# Nanobody changes at the helical face of a DUF6794 protein

The binder covers a mostly helical surface of a bacterial DUF6794 domain-containing protein, where nonpolar side chains lie among charged and polar ones. All structures and binding outcomes here are computed, and none is measured.

Target sequence: MVDWNYPRTVDQAVERLISDLSLKDRVYVANLAREDLYLIHISLRSHIGQELGLWSGNKDLIESCRVMSGSPELRADQCPAVILEALWKKLRETHTLREVENKGFRQCGQ

Starting nanobody: QVQLQESGGGLVQAGGSLRLSCAASGNINVSQFRGWYRQAPGKEREFVAAIFYRGSTNYADSVKGRFTISRDNAKNTVYLQMNSLKPEDTAVYYCASNLLRYWGQGTQVTVSS

Backbone model:
Amino acid sequence: MVDWNYPRTVDQAVERLISDLSLKDRVYVANLAREDLYLIHISLRSHIGQELGLWSGNKDLIESCRVMSGSPELRADQCPAVILEALWKKLRETHTLREVENKGFRQCGQ
Amino acid sequence: QVQLQESGGGLVQAGGSLRLSCAASGNINVSQFRGWYRQAPGKEREFVAAIFYRGSTNYADSVKGRFTISRDNAKNTVYLQMNSLKPEDTAVYYCASNLLRYWGQGTQVTVSS
């Protein structure tokens, strides 16, 4: 079984997911409060499972999720939540990148 | 302002087909996430299908093989082709954008046995 191009770590998975989001979607996610994270879980869970091979036995990524969450029994169907929290945290860290891009639009008005 | 408008709903017999459209206006980029969700009476809204910025697609298990999401960038429109319709597909179908930030008004799909 060869899973050509599947990410093998949560960090790699997050970078792949960011590449699938427009700038507007990245900004939206970065500004979500923690209590609103369920919105991105609802919209992205199926994509994460399919795109990252979680439903197809991507054992390396599942193990990365287990290490990150501290949950050695974590099932594949629980991994999207770990990855989405990492995505959210990463996008919040790139707040400075978002400010740099916004400064490129001197005063867009909207 | 962003507006999403669904169309194409209606009454159809089981085994039939419908094509829903979601036209977007305003500052929506056609490459943004677009998804279809549905809500039957007394049920929570559930995921049906999505198309992502780079064009990948995902489907709920209950509709895989029967429904197809696609987009037409020139018309700023996303479609949901629904084939082999079943009575359990009866619901109001909603289009959503920006990871559920923007929603359409919904279009009723009713599948009679």

Residues are numbered sequentially along each chain, without an antibody scheme. Each step alters the parent sequence, meaning the best design so far.

## 1. Phe33Gln/Asn58Ser

As a result of Phe33Gln/Asn58Ser, predicted affinity increases greatly, and this variant becomes the parent sequence.

In CDR1, Gln33 keeps the backbone hydrogen bond to target Asp25 but loses phenylalanine's packing on target Ser43. In CDR2, Ser58 still rests against target Ser46 and His47, without asparagine's hydrogen bond to the latter. New hydrogen bonds join the binder's Thr57 backbone to target Gln50 and binder Asn98 to target Asp25. Smaller side chains may let the loops settle better, though neither change is isolated.

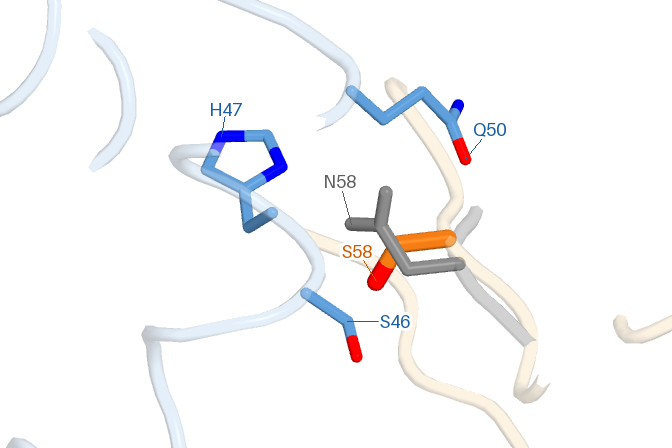
Asn58Ser near target Ser46, His47 and Gln50, with the old side chain gray, the new one orange and target residues blue. Only one of the repeated predictions is pictured each time, with dashes for its possible hydrogen bonds; only those that persist from model to model count as bonds in the text.

## 2. Ser56Gly/Asn98His

The Ser56Gly/Asn98His variant gives a large loss in predicted affinity and is discarded.

No reliable binding arrangement emerges. In the parent sequence, Ser56 in CDR2 only grazes the target, while Asn98 in CDR3 hydrogen-bonds to target Asp25. A histidine ring may fit that site poorly, or glycine may loosen CDR2.

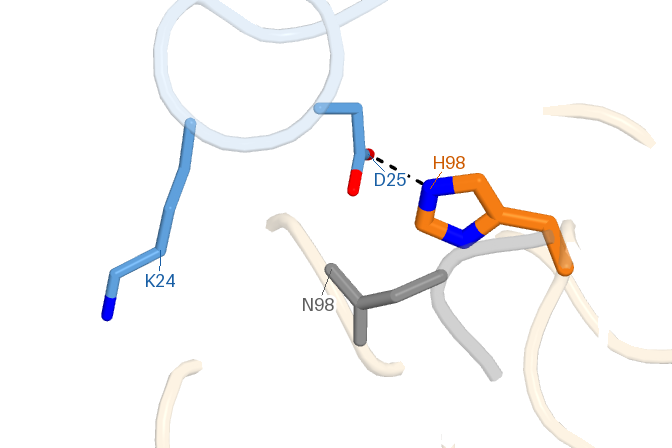
Asn98His beside target Lys24 and Asp25.

## 3. Gly26Arg/Ser58Gly/Leu100Ile

The Gly26Arg/Ser58Gly/Leu100Ile variant shows sharply reduced predicted binding, so the parent sequence stays.

Position 26 in CDR1 makes no lasting contact either way. Gly58 gives up serine's packing on target Ser46 and His47, and the neighboring bond to target Gln50 disappears. In CDR3, Ile100 retains target Leu39 but loses Ile42 and Ser43. Thinner contact in both loops plausibly contributes.

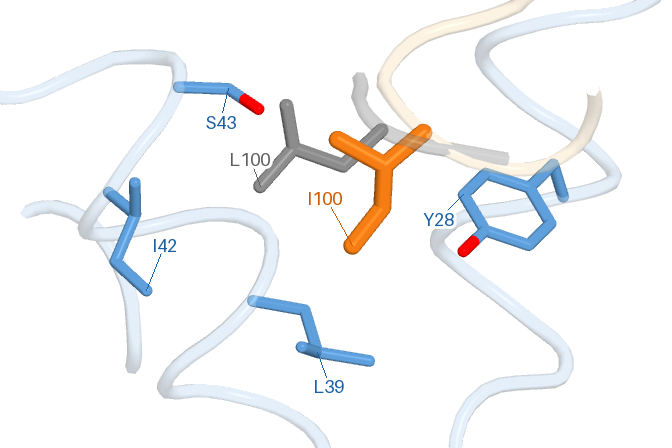
Leu100Ile among target Tyr28, Leu39, Ile42 and Ser43.

## 4. Asn29Asp

Consider Asn29Asp. Relative to the parent sequence, predicted affinity is raised, and the change is carried forward.

Asn29 in CDR1 has no steady partner, whereas aspartate forms a salt bridge with target Lys24. Adding an opposite charge at almost the same size probably explains the gain. Binder Phe52 and Asn98 also pick up packing on target Leu21 and Tyr28, respectively.

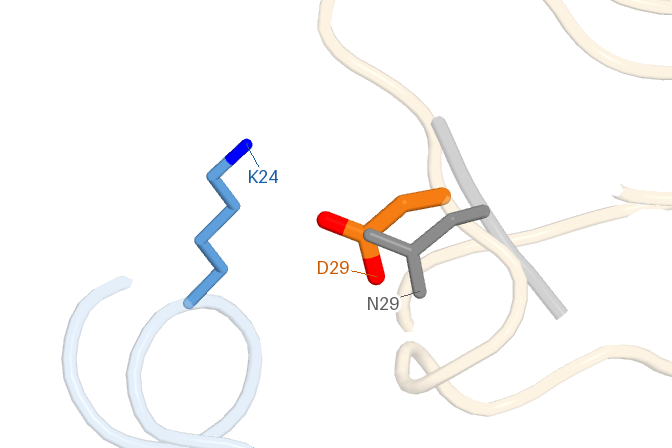
Asn29Asp beside target Lys24.

## 5. Ile28Thr/Ser56Thr

Once Ile28Thr/Ser56Thr is introduced, the binder is predicted to be neither tighter nor weaker, and the parent sequence is retained.

Thr28 in CDR1 brushes target Lys24, where isoleucine had no steady contact. Thr56 turns serine's glancing contact with target Asp20 into a hydrogen bond. The binder's Asp29 salt bridge is lost, however, so gains and losses may cancel.

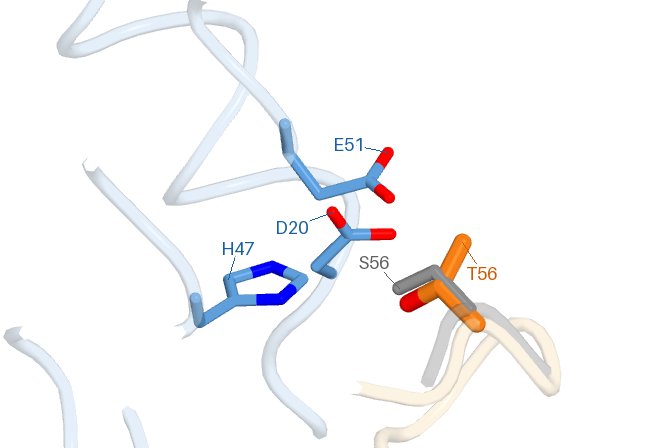
Ser56Thr near target Asp20, His47 and Glu51.

## 6. Ile28Thr/Ser56Thr/Asn98Gly

With Ile28Thr/Ser56Thr/Asn98Gly in place, the binder is expected to hold the target more loosely, and the variant is dropped.

Only Asn98Gly separates it from step 5. Glycine removes the hydrogen bond to target Asp25 and the packing on target Tyr28, a likely cost in this background even though binder Gln32 now bonds to Asp25. Thr56 lies against target Glu51, and the Asp29 salt bridge is again absent.

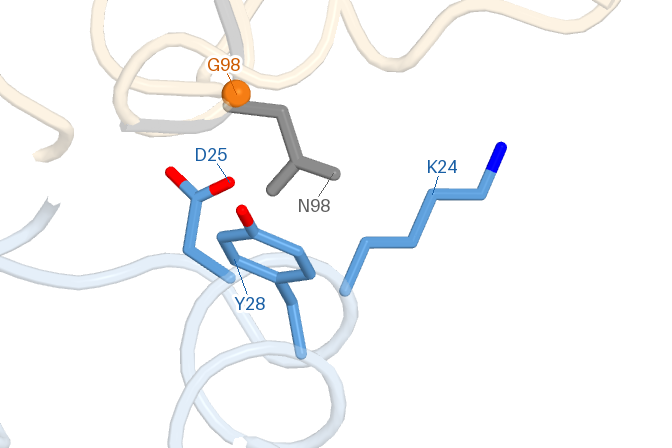
Asn98Gly near target Lys24, Asp25 and Tyr28.

## 7. Tyr53Ala/Asn98Gly

As a result of Tyr53Ala/Asn98Gly, predicted affinity roughly holds, and the parent sequence stays.

Ala53 in CDR2 loses packing on target Ser22 but keeps Leu21 and the backbone-to-backbone hydrogen bond with target Asp20, which needs no aromatic ring. Binder Gln32 again takes over bonding to target Asp25 from position 98. Unlike in step 6, the Asp29 salt bridge survives, which may help make Gly98 tolerable.

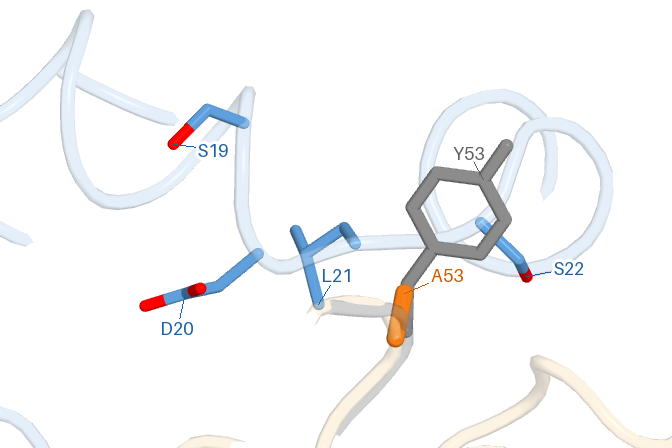
Tyr53Ala alongside target Ser19, Asp20, Leu21 and Ser22.

## 8. Tyr59Leu/Leu99His

The Tyr59Leu/Leu99His variant brings a steep loss in predicted affinity and is set aside.

Leu99 in CDR3 occupies a largely nonpolar pocket formed by target Leu21, Tyr28, Ile40, Ser43 and Leu44. Histidine hydrogen-bonds to Ser43 but loses Leu21, and burying its polar ring is probably costly. In CDR2, Leu59 also loses the backbone hydrogen bond to target Gln50, so the cause may be shared.

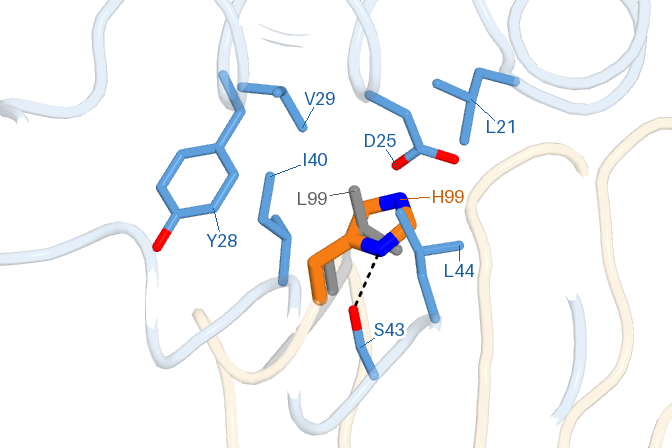
Leu99His among target Leu21, Asp25, Tyr28, Val29, Ile40, Ser43 and Leu44.

## 9. Tyr53Val/Leu100His

The Tyr53Val/Leu100His variant shows greatly reduced predicted binding and is not kept.

Val53 preserves the backbone bond to target Asp20 and packing on Leu21, though not on Ser22. His100 trades leucine's packing on target Leu39, Ile42 and Ser43 for hydrogen bonds to Ser43 and the Leu39 backbone. These may not repay stripping water from histidine, but its effect is not separated from valine's.

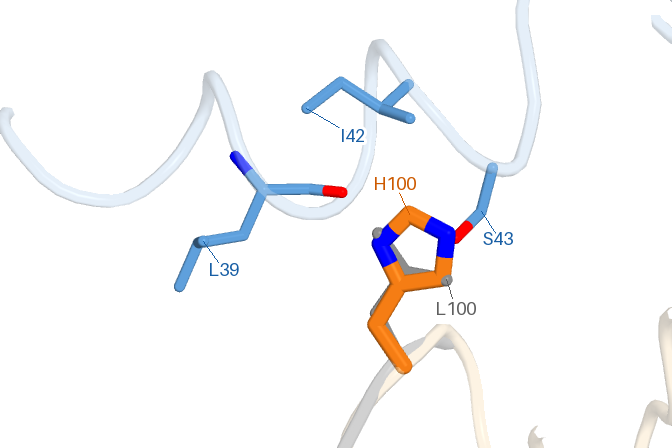
Leu100His beside target Leu39, Ile42 and Ser43.

## 10. Leu99Lys

Consider Leu99Lys. Against the parent sequence, predicted affinity is drastically lowered, and leucine is retained.

The model finds no dependable placement for the binder. This lone change shows the sensitivity of position 99, probably because it puts a charge into the pocket lined by target Leu21, Ile40 and Leu44.

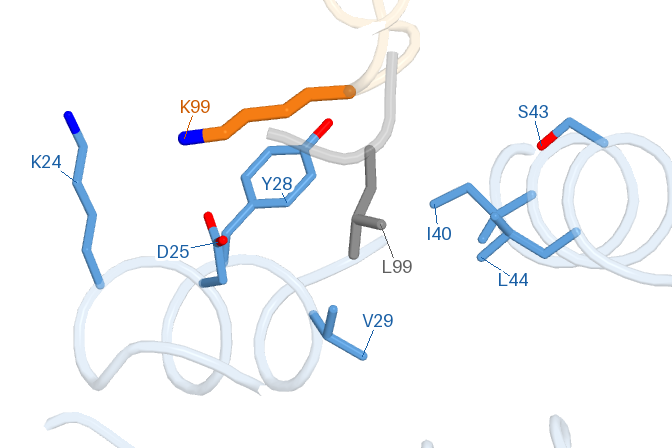
Leu99Lys with target Lys24, Asp25, Tyr28, Val29, Ile40, Ser43 and Leu44.

## 11. Ser31Tyr/Ser56Lys/Leu99His

Once Ser31Tyr/Ser56Lys/Leu99His is introduced, the binder is predicted to be far weaker, and the parent sequence stands.

The complex is too uncertain to assign contacts. Ser31 in CDR1 and Ser56 in CDR2 previously touched the target only lightly, and both give way to bulky residues. Losing the pocket-filling Leu99 is a plausible cause, in line with steps 8 and 10.

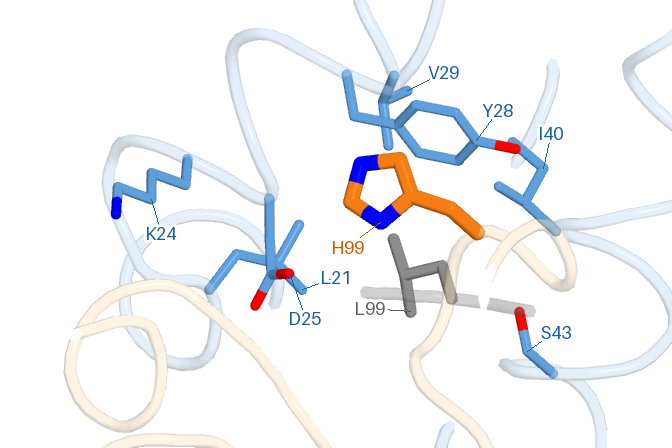
Leu99His, with the variant overlaid on the earlier design's pose, near target Leu21, Tyr28, Ile40 and Ser43.

## 12. Tyr53Gly/Leu99Val/Arg101Ser

With Tyr53Gly/Leu99Val/Arg101Ser in place, the binder is expected to bind much more loosely, and the variant is discarded.

Again, no trustworthy complex results. Valine is nonpolar but may be too short for leucine's pocket. Serine removes the long CDR3 arginine that lay against target Tyr28, and Gly53 may make CDR2 too flexible. Any of these could contribute.

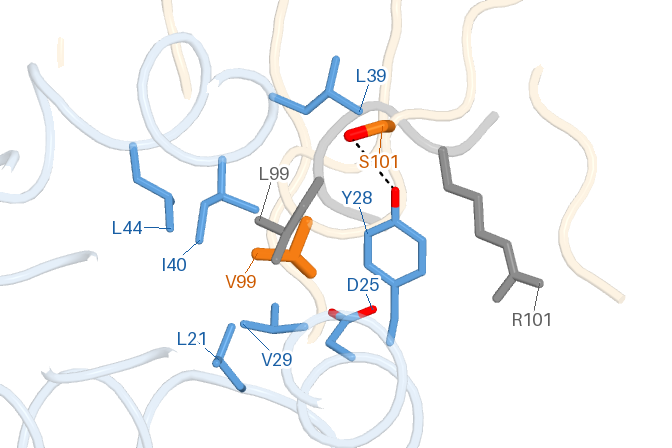
Leu99Val and Arg101Ser near target Leu21, Tyr28, Leu39, Ile40 and Leu44.

## 13. Asp29Arg

As a result of Asp29Arg, predicted affinity decreases, so aspartate stays.

Arginine cannot form the salt bridge with target Lys24 and finds no stable partner. The packing gained in step 4 also vanishes. Together, these single changes suggest that this CDR1 position favors negative charge.

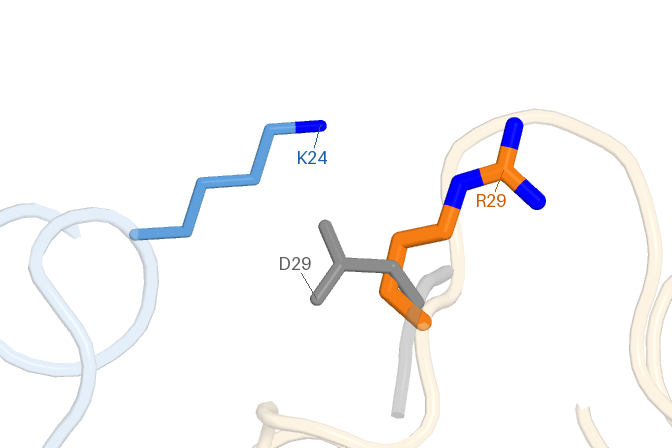
Asp29Arg beside target Lys24.

## 14. Phe52Tyr/Ser56Lys

The Phe52Tyr/Ser56Lys variant gives a loss in predicted affinity and is not carried forward.

In CDR2, Tyr52 adds a hydrogen bond to the target's Ser43 backbone and keeps Leu44 and His47, but loses phenylalanine's packing on Asp20 and Leu21. Lys56 reaches beyond serine to form salt bridges with target Asp20 and Glu51, while approaching the like-charged target Arg16. Repulsion or lost packing may outweigh the new bonds.

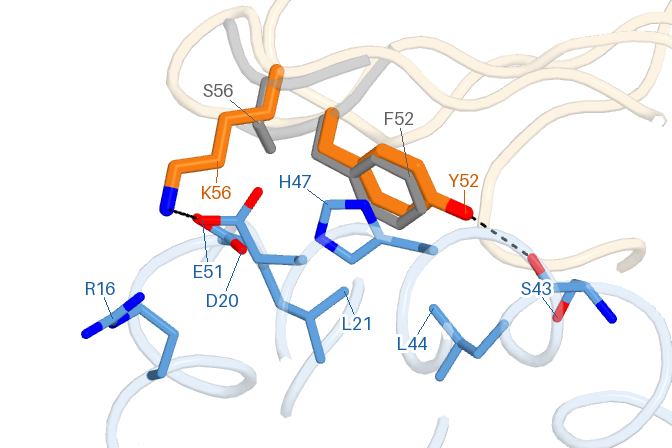
Phe52Tyr and Ser56Lys among target Arg16, Asp20, Leu21, Ser43, Leu44, His47 and Glu51.

## 15. Asn27Tyr/Ser58Gly/Arg101Gly

The Asn27Tyr/Ser58Gly/Arg101Gly variant shows severely reduced predicted binding, leaving the parent sequence in place.

Its position on the target is unresolved. In the parent sequence, Asn27 in CDR1 makes a backbone hydrogen bond to target Lys24, Ser58 contacts target Ser46 and His47, and Arg101 covers target Tyr28. The glycines remove packing side chains in separate loops, but individual costs are unknown.

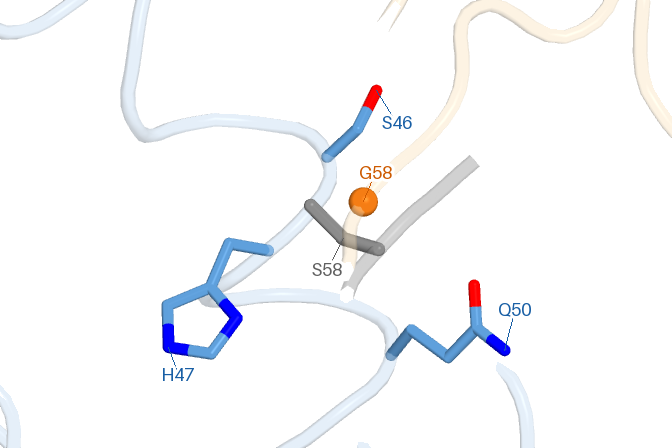
Ser58Gly near target Ser46, His47 and Gln50.

## 16. Ser31Asp/Tyr53Ala/Leu100Gly

Consider Ser31Asp/Tyr53Ala/Leu100Gly. Relative to the parent sequence, predicted affinity is raised, and all three changes are kept.

Asp31 rests on target Ser22, which serine only skimmed. Ala53 retains the backbone bond to target Asp20 and packing on Leu21 and Ser22. Gly100 gives up leucine's contacts, while framework Tyr37 now packs on and hydrogen-bonds to target Ser43. Glycine may make room for this, which the bulky residues in steps 3 and 9 would not, although no change can be credited alone.

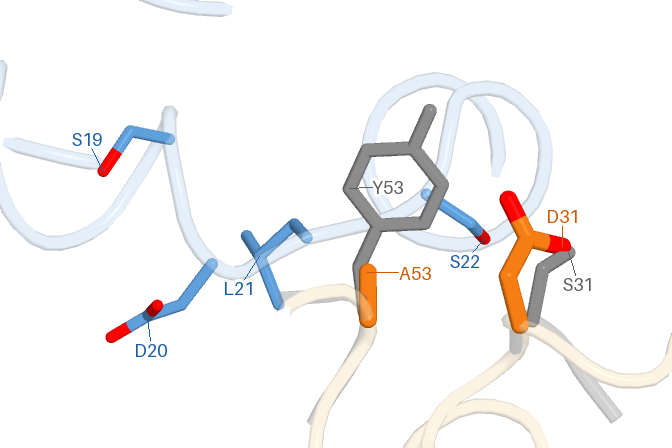
Tyr53Ala and Ser31Asp beside target Ser19, Asp20, Leu21 and Ser22.

## What the predictions favor

The best design comes from step 16 and carries Asn29Asp/Ser31Asp/Phe33Gln/Tyr53Ala/Asn58Ser/Leu100Gly. Its interface is confidently modelled, and it is predicted to bind far better than the starting nanobody.

Final sequence: QVQLQESGGGLVQAGGSLRLSCAASGNIDVDQQRGWYRQAPGKEREFVAAIFARGSTSYADSVKGRFTISRDNAKNTVYLQMNSLKPEDTAVYYCASNLGRYWGQGTQVTVSS

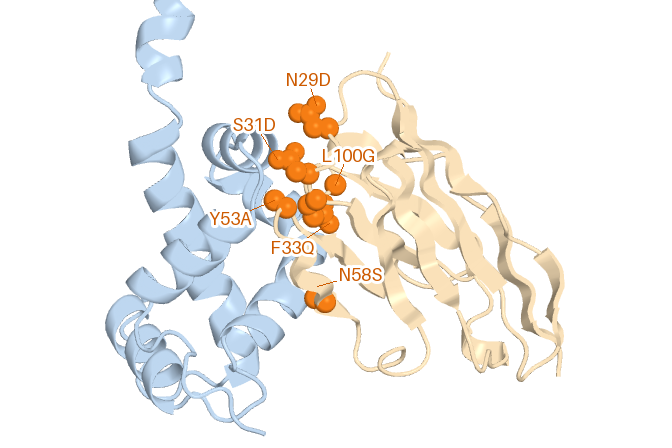
The final complex, with the target pale blue, the binder pale orange and side chains that differ from the start as orange spheres.

The predictions favor a nonpolar center: binder Leu99 in the pocket of target Leu21, Tyr28, Ile40 and Leu44, and binder Phe52 against target Leu21, Leu44 and His47. Around it, they favor an acidic residue at binder position 29 for target Lys24, a hydrogen-bonding side chain such as Asn98 for target Asp25, and Arg101 over target Tyr28. Binder positions 33 and 53 bond through their backbones and need no aromatic ring. Small residues suit positions 56 and 58, and glycine is accommodated at 100 when framework Tyr37 engages target Ser43.

The clearest things to avoid are lysine at binder position 99 and arginine at 29. Histidine or valine at 99, glycine at 58 and lysine at 56 are also suspect, though tested only alongside other changes. On this surface, extra polar bonds do not appear to make up for lost nonpolar packing at the center.